The starting design was a 114-residue nanobody set against a plasmid stabilization system protein from Bacteroidota.

Target: MYNSEILPFAKKDISEAASWYNSKEKGLGNRFIQAVRNKVMLIRQNPKISSIRYDTVQTAVLDIFPFMIHYTVDDFKKIVIIVGVFHTSLDPGRWTKRK

Starting nanobody: QVQLVESGGGLVQAEGSLRLSCLVSGDVSSFALVGWYRQAPGKQREFVARIFGDTIIEYADSVRGRFTISKDNSKKTLYLQMGSLQPEDTAVYYCRLIYLEDYWGQGTQVTVSS

All structures and outcomes here were computed, and none was measured in the lab. Residues are numbered sequentially along each chain, without an antibody numbering scheme.

The nanobody sat across a helical stretch of the target and its neighboring loops. Binder Leu33, Phe52 and Ile98 gathered around target Leu28, while binder Ala32, Tyr99 and Leu100 rested against target Ile64, Pro66 and His87, respectively. Target Glu25 took a hydrogen bond from framework Tyr37 and formed salt bridges with binder Arg50 and Arg96. Binder Glu58 paired with target Arg31, and binder Asp102 with target Lys24.

## Round 1: G53H and I56V

With the CDR2 substitutions G53H and I56V, the complex was predicted to form less readily. Binder Gly53 had only grazed target Ile64, as Ile56 had target Arg31. The variant could not be placed reliably on the target, so its contacts offered no explanation, and the starting design remained the running best.

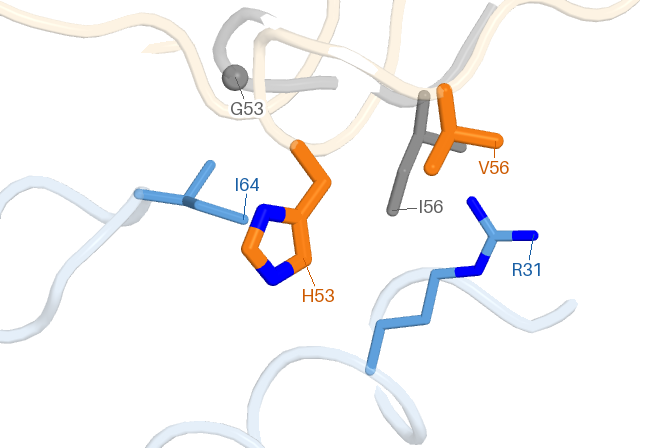
G53H and I56V near target Arg31 and Ile64, with old side chains in gray, new ones in orange and target residues in blue. Here and below, any dashes link polar atoms that lie close in one sampled model; the description keeps to bonds found in a majority of the models.

## Round 2: S30R

Next, the S30R variant versus the running best: predicted binding was about the same. In CDR1, Ser30 had made no lasting contact, whereas the longer arginine hydrogen-bonded to the backbone of target Asp63. Nearby, binder Ala32 and Leu33 changed packing partners, so gains and losses may have canceled. The substitution was not kept.

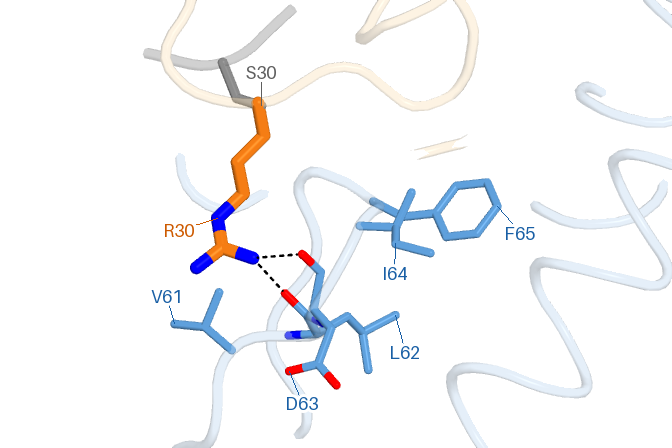
S30R beside target residues Val61 through Phe65.

## Round 3: G53I

The G53I variant was expected to bind more weakly than the running best, and was dropped. Glycine's faint contact with target Ile64 gave way to a model with no dependable placement. Glycine takes little room and allows unusual backbone angles, either of which may have mattered in CDR2.

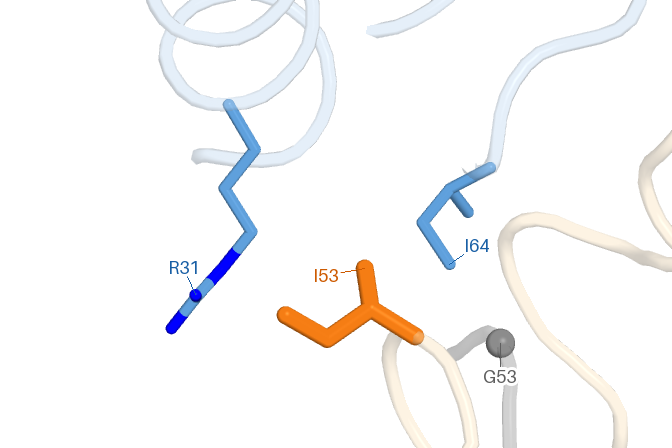
G53I with target Arg31 and Ile64.

## Round 4: I56E and Y99N

Bottom line on I56E with Y99N: improved predicted binding, and a new running best. Where Ile56 had only brushed target Arg31, the negatively charged Glu56 formed a salt bridge with it. In CDR3, Asn99 kept the backbone hydrogen bond to target Tyr21 but gave up tyrosine's packing against Pro66. The new charge pair was a plausible cause, though neither substitution was tested alone.

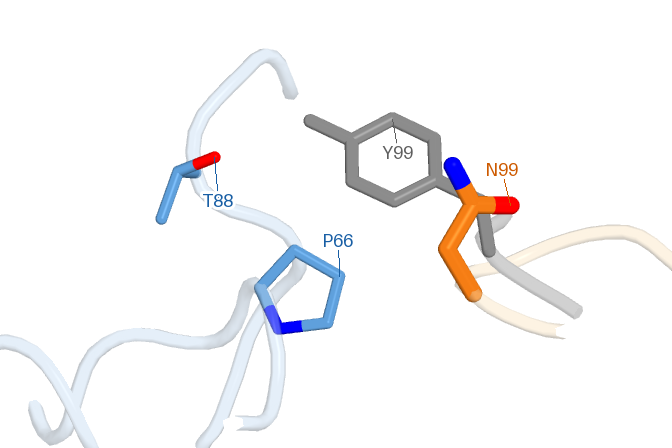
Y99N with target Pro66 and Thr88.

## Round 5: S30R and R50K

When the binder took S30R and R50K, its complex was predicted to form more readily, and both were carried forward. Ser30 had by now acquired a hydrogen bond to the backbone of target Ile64. Arg30 bonded to the Asp63 backbone instead and lay along target Ile64, Phe65 and Pro66, a job suited to a long side chain with a polar tip. In CDR2, Lys50 preserved the salt bridge to target Glu25 without arginine's packing. This round alone could not divide the credit.

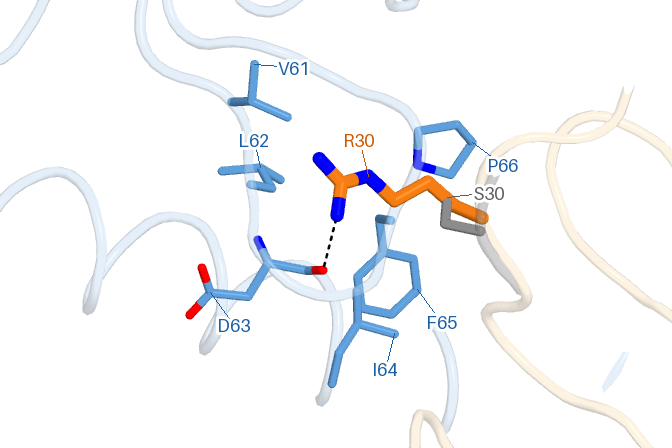
S30R beside target residues Val61 through Pro66.

## Round 6: L33F

So, the L33F variant versus the running best: the variant bound tighter in the model and took its place. Like leucine, Phe33 in CDR1 pressed against target Glu25 and Leu28. Elsewhere, binder Ile98 gained packing with target Lys24, and binder Asn99 with target Pro66. The larger ring probably filled the same space more fully and may have helped seat CDR3.

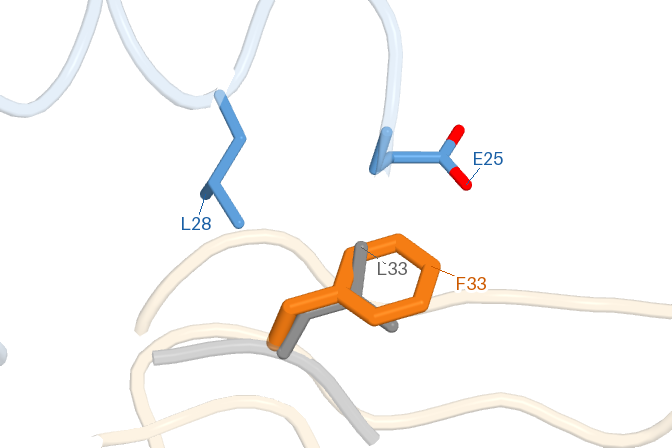
L33F with target Glu25 and Leu28.

## Round 7: G53F

Compared with the running best, the G53F variant was expected to bind far more weakly, and it was discarded. Unlike glycine, Phe53 packed against target Leu28, Arg31, Ile64 and Phe65, but binder Arg30 and Asn99 both lost their packing with target Pro66. The ring may have won its contacts at the expense of the surrounding fit, consistent with the trouble that histidine and isoleucine variants had here.

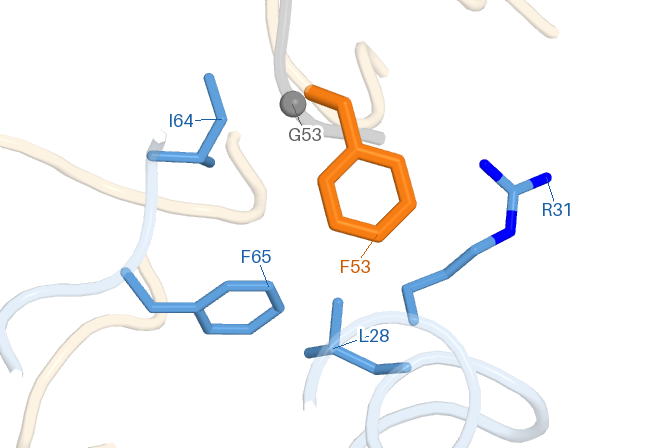
G53F with target Leu28, Arg31, Ile64 and Phe65.

## Round 8: K50R and D54L

The verdict on K50R with D54L: poorer predicted binding, so neither CDR2 substitution stayed. Arg50 kept the salt bridge to target Glu25 and added packing, while Leu54, like the aspartate before it, only skimmed target Ile64. Binder Arg30 lost contact with target Phe65. Leaving a hydrophobic leucine without a real partner may have been costly, but its effect could not be separated from the arginine's.

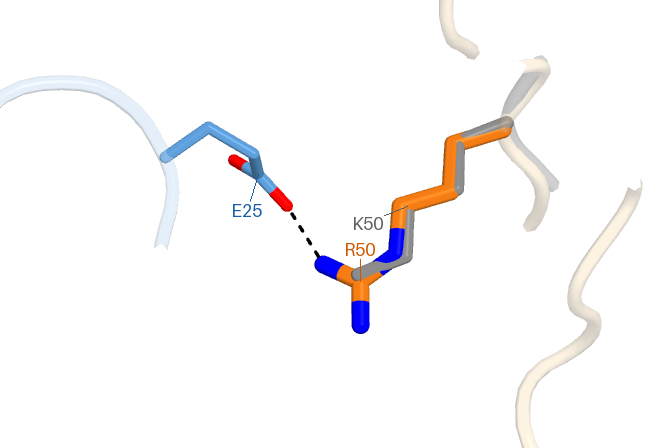
K50R with target Glu25.

## Round 9: F33V and L100F

With F33V and L100F, the complex was predicted to form much less readily, and the running best stood. The short Val33 reached target Leu28 but no longer Glu25. In CDR3, Phe100 retained target Phe67 and His87 but lost leucine's contact with Pro66. Binder Arg96 also lost its salt bridge to target Glu25. New packing by binder Lys50 and Phe52 apparently did not compensate.

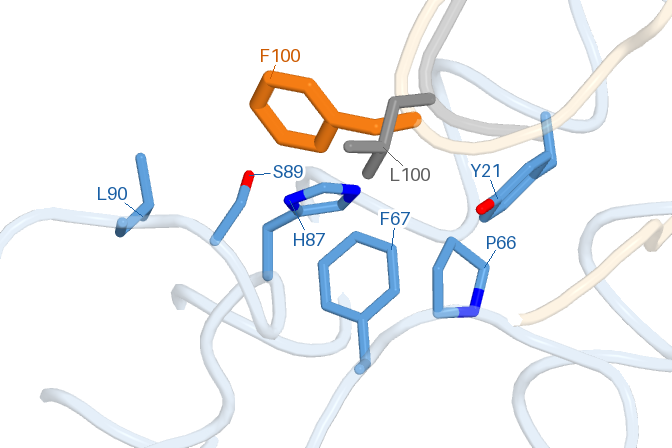
L100F with target Tyr21, Pro66, Phe67, His87, Ser89 and Leu90.

## Round 10: F31R and N99T

The variant with F31R and N99T versus the running best: it bound more weakly in the model and was set aside. Position 31 in CDR1 hardly met target Ile64 with either side chain. Thr99 kept the backbone hydrogen bond to target Tyr21 but lost the packing against Pro66, which may have contributed.

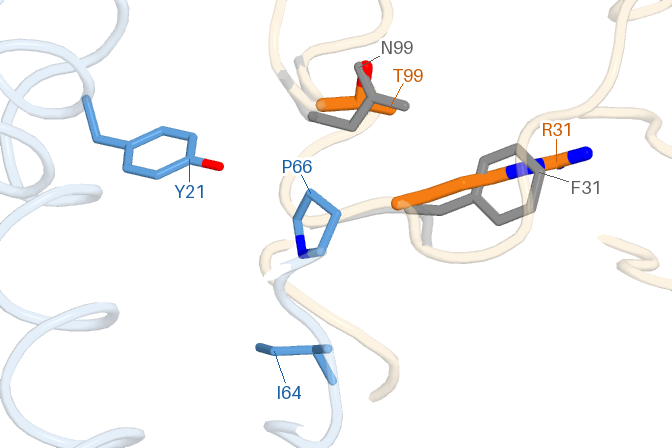
N99T and F31R with target Tyr21, Ile64 and Pro66.

## Round 11: S29L

The S29L variant was expected to bind much more weakly than the running best, and was not kept. Neither side chain made steady contact with the target. Next door, however, binder Arg30 lost its packing against target Ile64 and Phe65 and its hydrogen bond, which by then went to the backbone of target Leu62. Leucine probably acted indirectly, by reshaping CDR1.

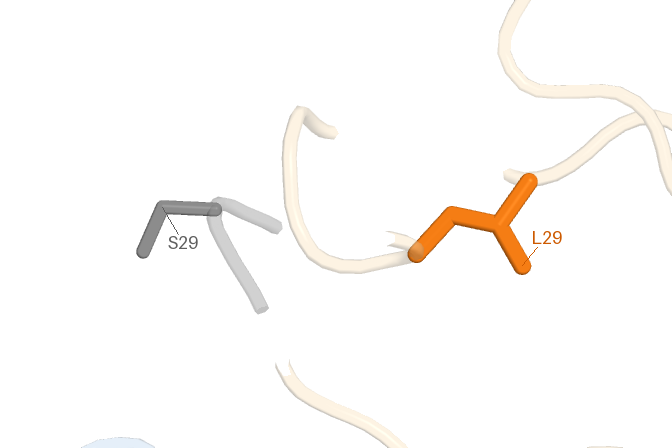
S29L, with the old binder laid onto the new pose and no target residue near enough to draw.

## Round 12: R30S

Bottom line on R30S: poorer predicted binding, so arginine stayed. Arg30 had bonded to the backbone of target Leu62 and covered Ile64, Phe65 and Pro66. Serine bonded to the Ile64 backbone but packed only against Pro66, which binder Asn99 no longer reached. This lone reversion showed that arginine helped in this background, although it had made little difference in the starting design.

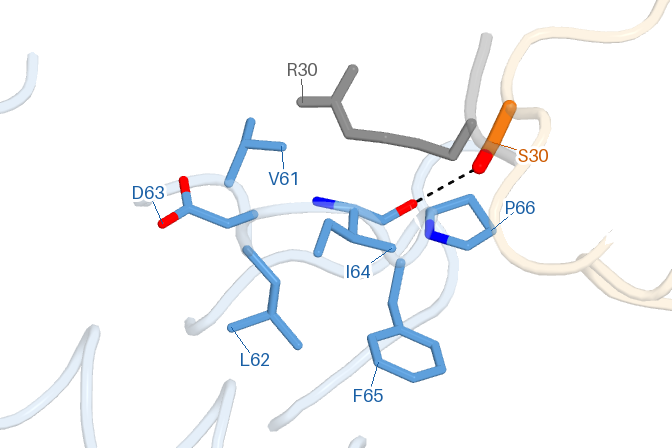
R30S beside target residues Val61 through Pro66.

## Round 13: N99V and E101D

Given N99V and E101D in CDR3, the binder was predicted to form its complex less readily, and both were dropped. Val99 matched asparagine's backbone hydrogen bond to target Tyr21 and its packing against Pro66. Either acid at position 101 merely grazed target Trp20. The contacts did not explain the decline.

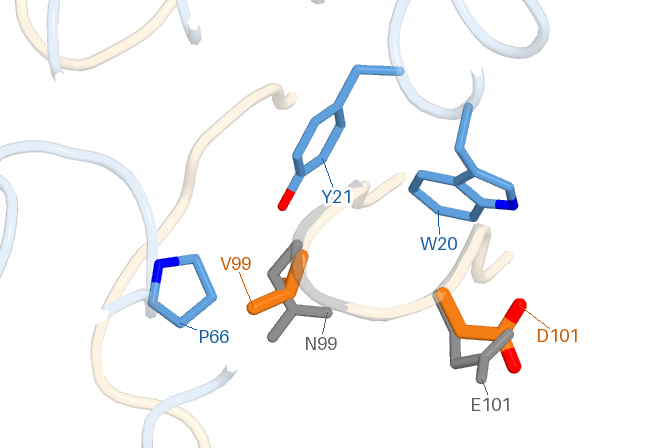
N99V and E101D with target Trp20, Tyr21 and Pro66.

## Round 14: F52V and N99F

So, F52V with N99F versus the running best: computed binding was far weaker, and the pair was rejected. Phe52 in CDR2 had spanned target Glu25, Leu28 and Arg31, while valine reached only Arg31. Phe99 preserved asparagine's contacts, though binder Arg30 slipped off target Pro66. Losing the ring over Leu28 was a likely contributor, but that change was not isolated.

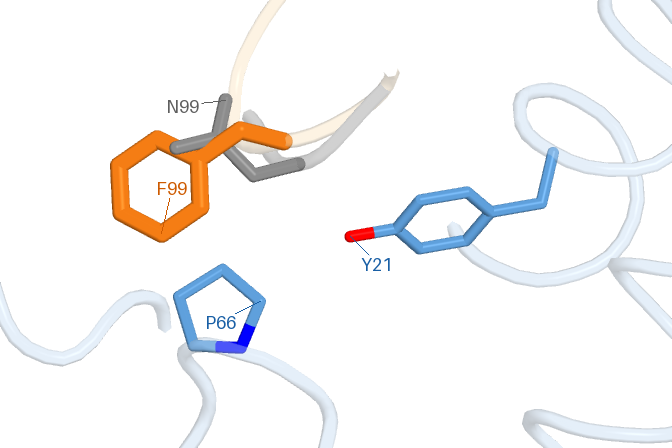
N99F with target Tyr21 and Pro66.

## Round 15: F33L and F52N

The variant carrying F33L and F52N was expected to bind far more weakly than the running best, which stayed in place. Both rings had rested on target Glu25 and Leu28. Now Leu33 only brushed Leu28, and the small, polar Asn52 scarcely reached target Arg31. Binder Ile98 also lost target Lys24. Together, the substitutions appeared to hollow out the interface's hydrophobic center.

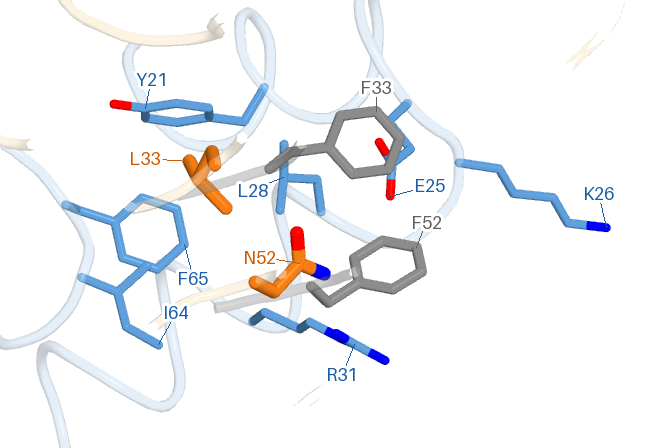
F52N and F33L with target residues including Glu25, Leu28 and Arg31.

## Round 16: R96A and D102R

The verdict on R96A with D102R: much poorer predicted binding, and neither was kept. Ala96 lost arginine's hydrogen bond to the backbone of target Lys24 and its salt bridge to Glu25. Arg102, replacing an aspartate that had leaned on Lys24, took over both interactions. However, the nanobody shifted, and binder Arg30 and Asn99 lost packing on the target's Phe65–Pro66 stretch. Supplying the same charge from elsewhere in CDR3 seemed to compromise the wider fit.

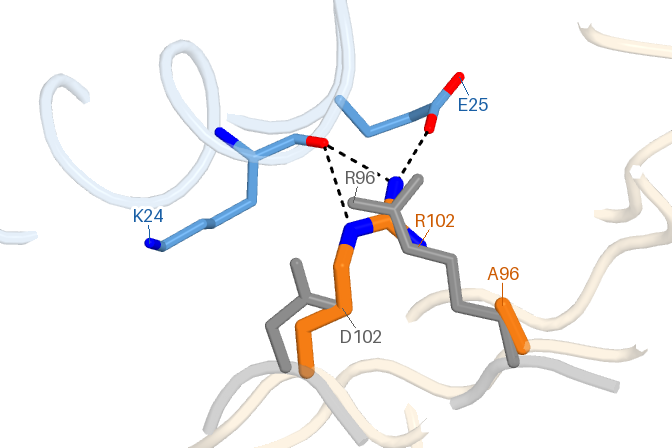
D102R and R96A with target Lys24 and Glu25.

## What this target wants

The best design overall came from round 6 and carried S30R, L33F, R50K, I56E and Y99N. It was predicted to bind far better than the start, with a confidently modelled interface.

Final nanobody: QVQLVESGGGLVQAEGSLRLSCLVSGDVSRFAFVGWYRQAPGKQREFVAKIFGDTEIEYADSVRGRFTISKDNSKKTLYLQMGSLQPEDTAVYYCRLINLEDYWGQGTQVTVSS

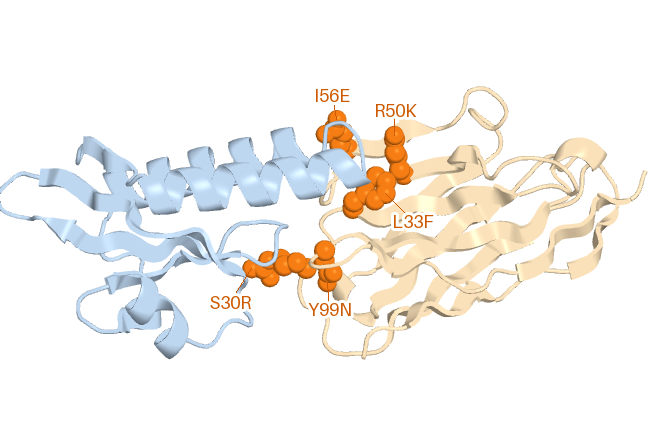
The final complex, with the target in pale blue, the binder in pale orange and side chains that differ from the start as orange spheres.

The predictions favored a hydrophobic center over target Leu28, built from aromatic rings at binder positions 33 and 52 alongside Ile98. Of these, only Phe33 was supported by a single substitution. Complementary polar groups surrounded that center: binder Tyr37, Lys50 and Arg96 for target Glu25, and an acid at position 56 for target Arg31.

Along the target's Leu62–Phe67 stretch, the favored design used a long arginine at position 30 for both packing and a hydrogen bond to the backbone, with Leu100 spanning target Pro66, Phe67 and His87. Every residue tried at position 99 kept the backbone hydrogen bond to target Tyr21, and asparagine was retained without being tested alone.

The predictions argued against bulky replacements for Gly53, leucine at position 29, smaller side chains in place of the central rings, and moving the CDR3 arginine from 96 to 102. They favored added contacts that left the broader fit intact, with small residues kept at 29 and 53, where loop shape may depend on them.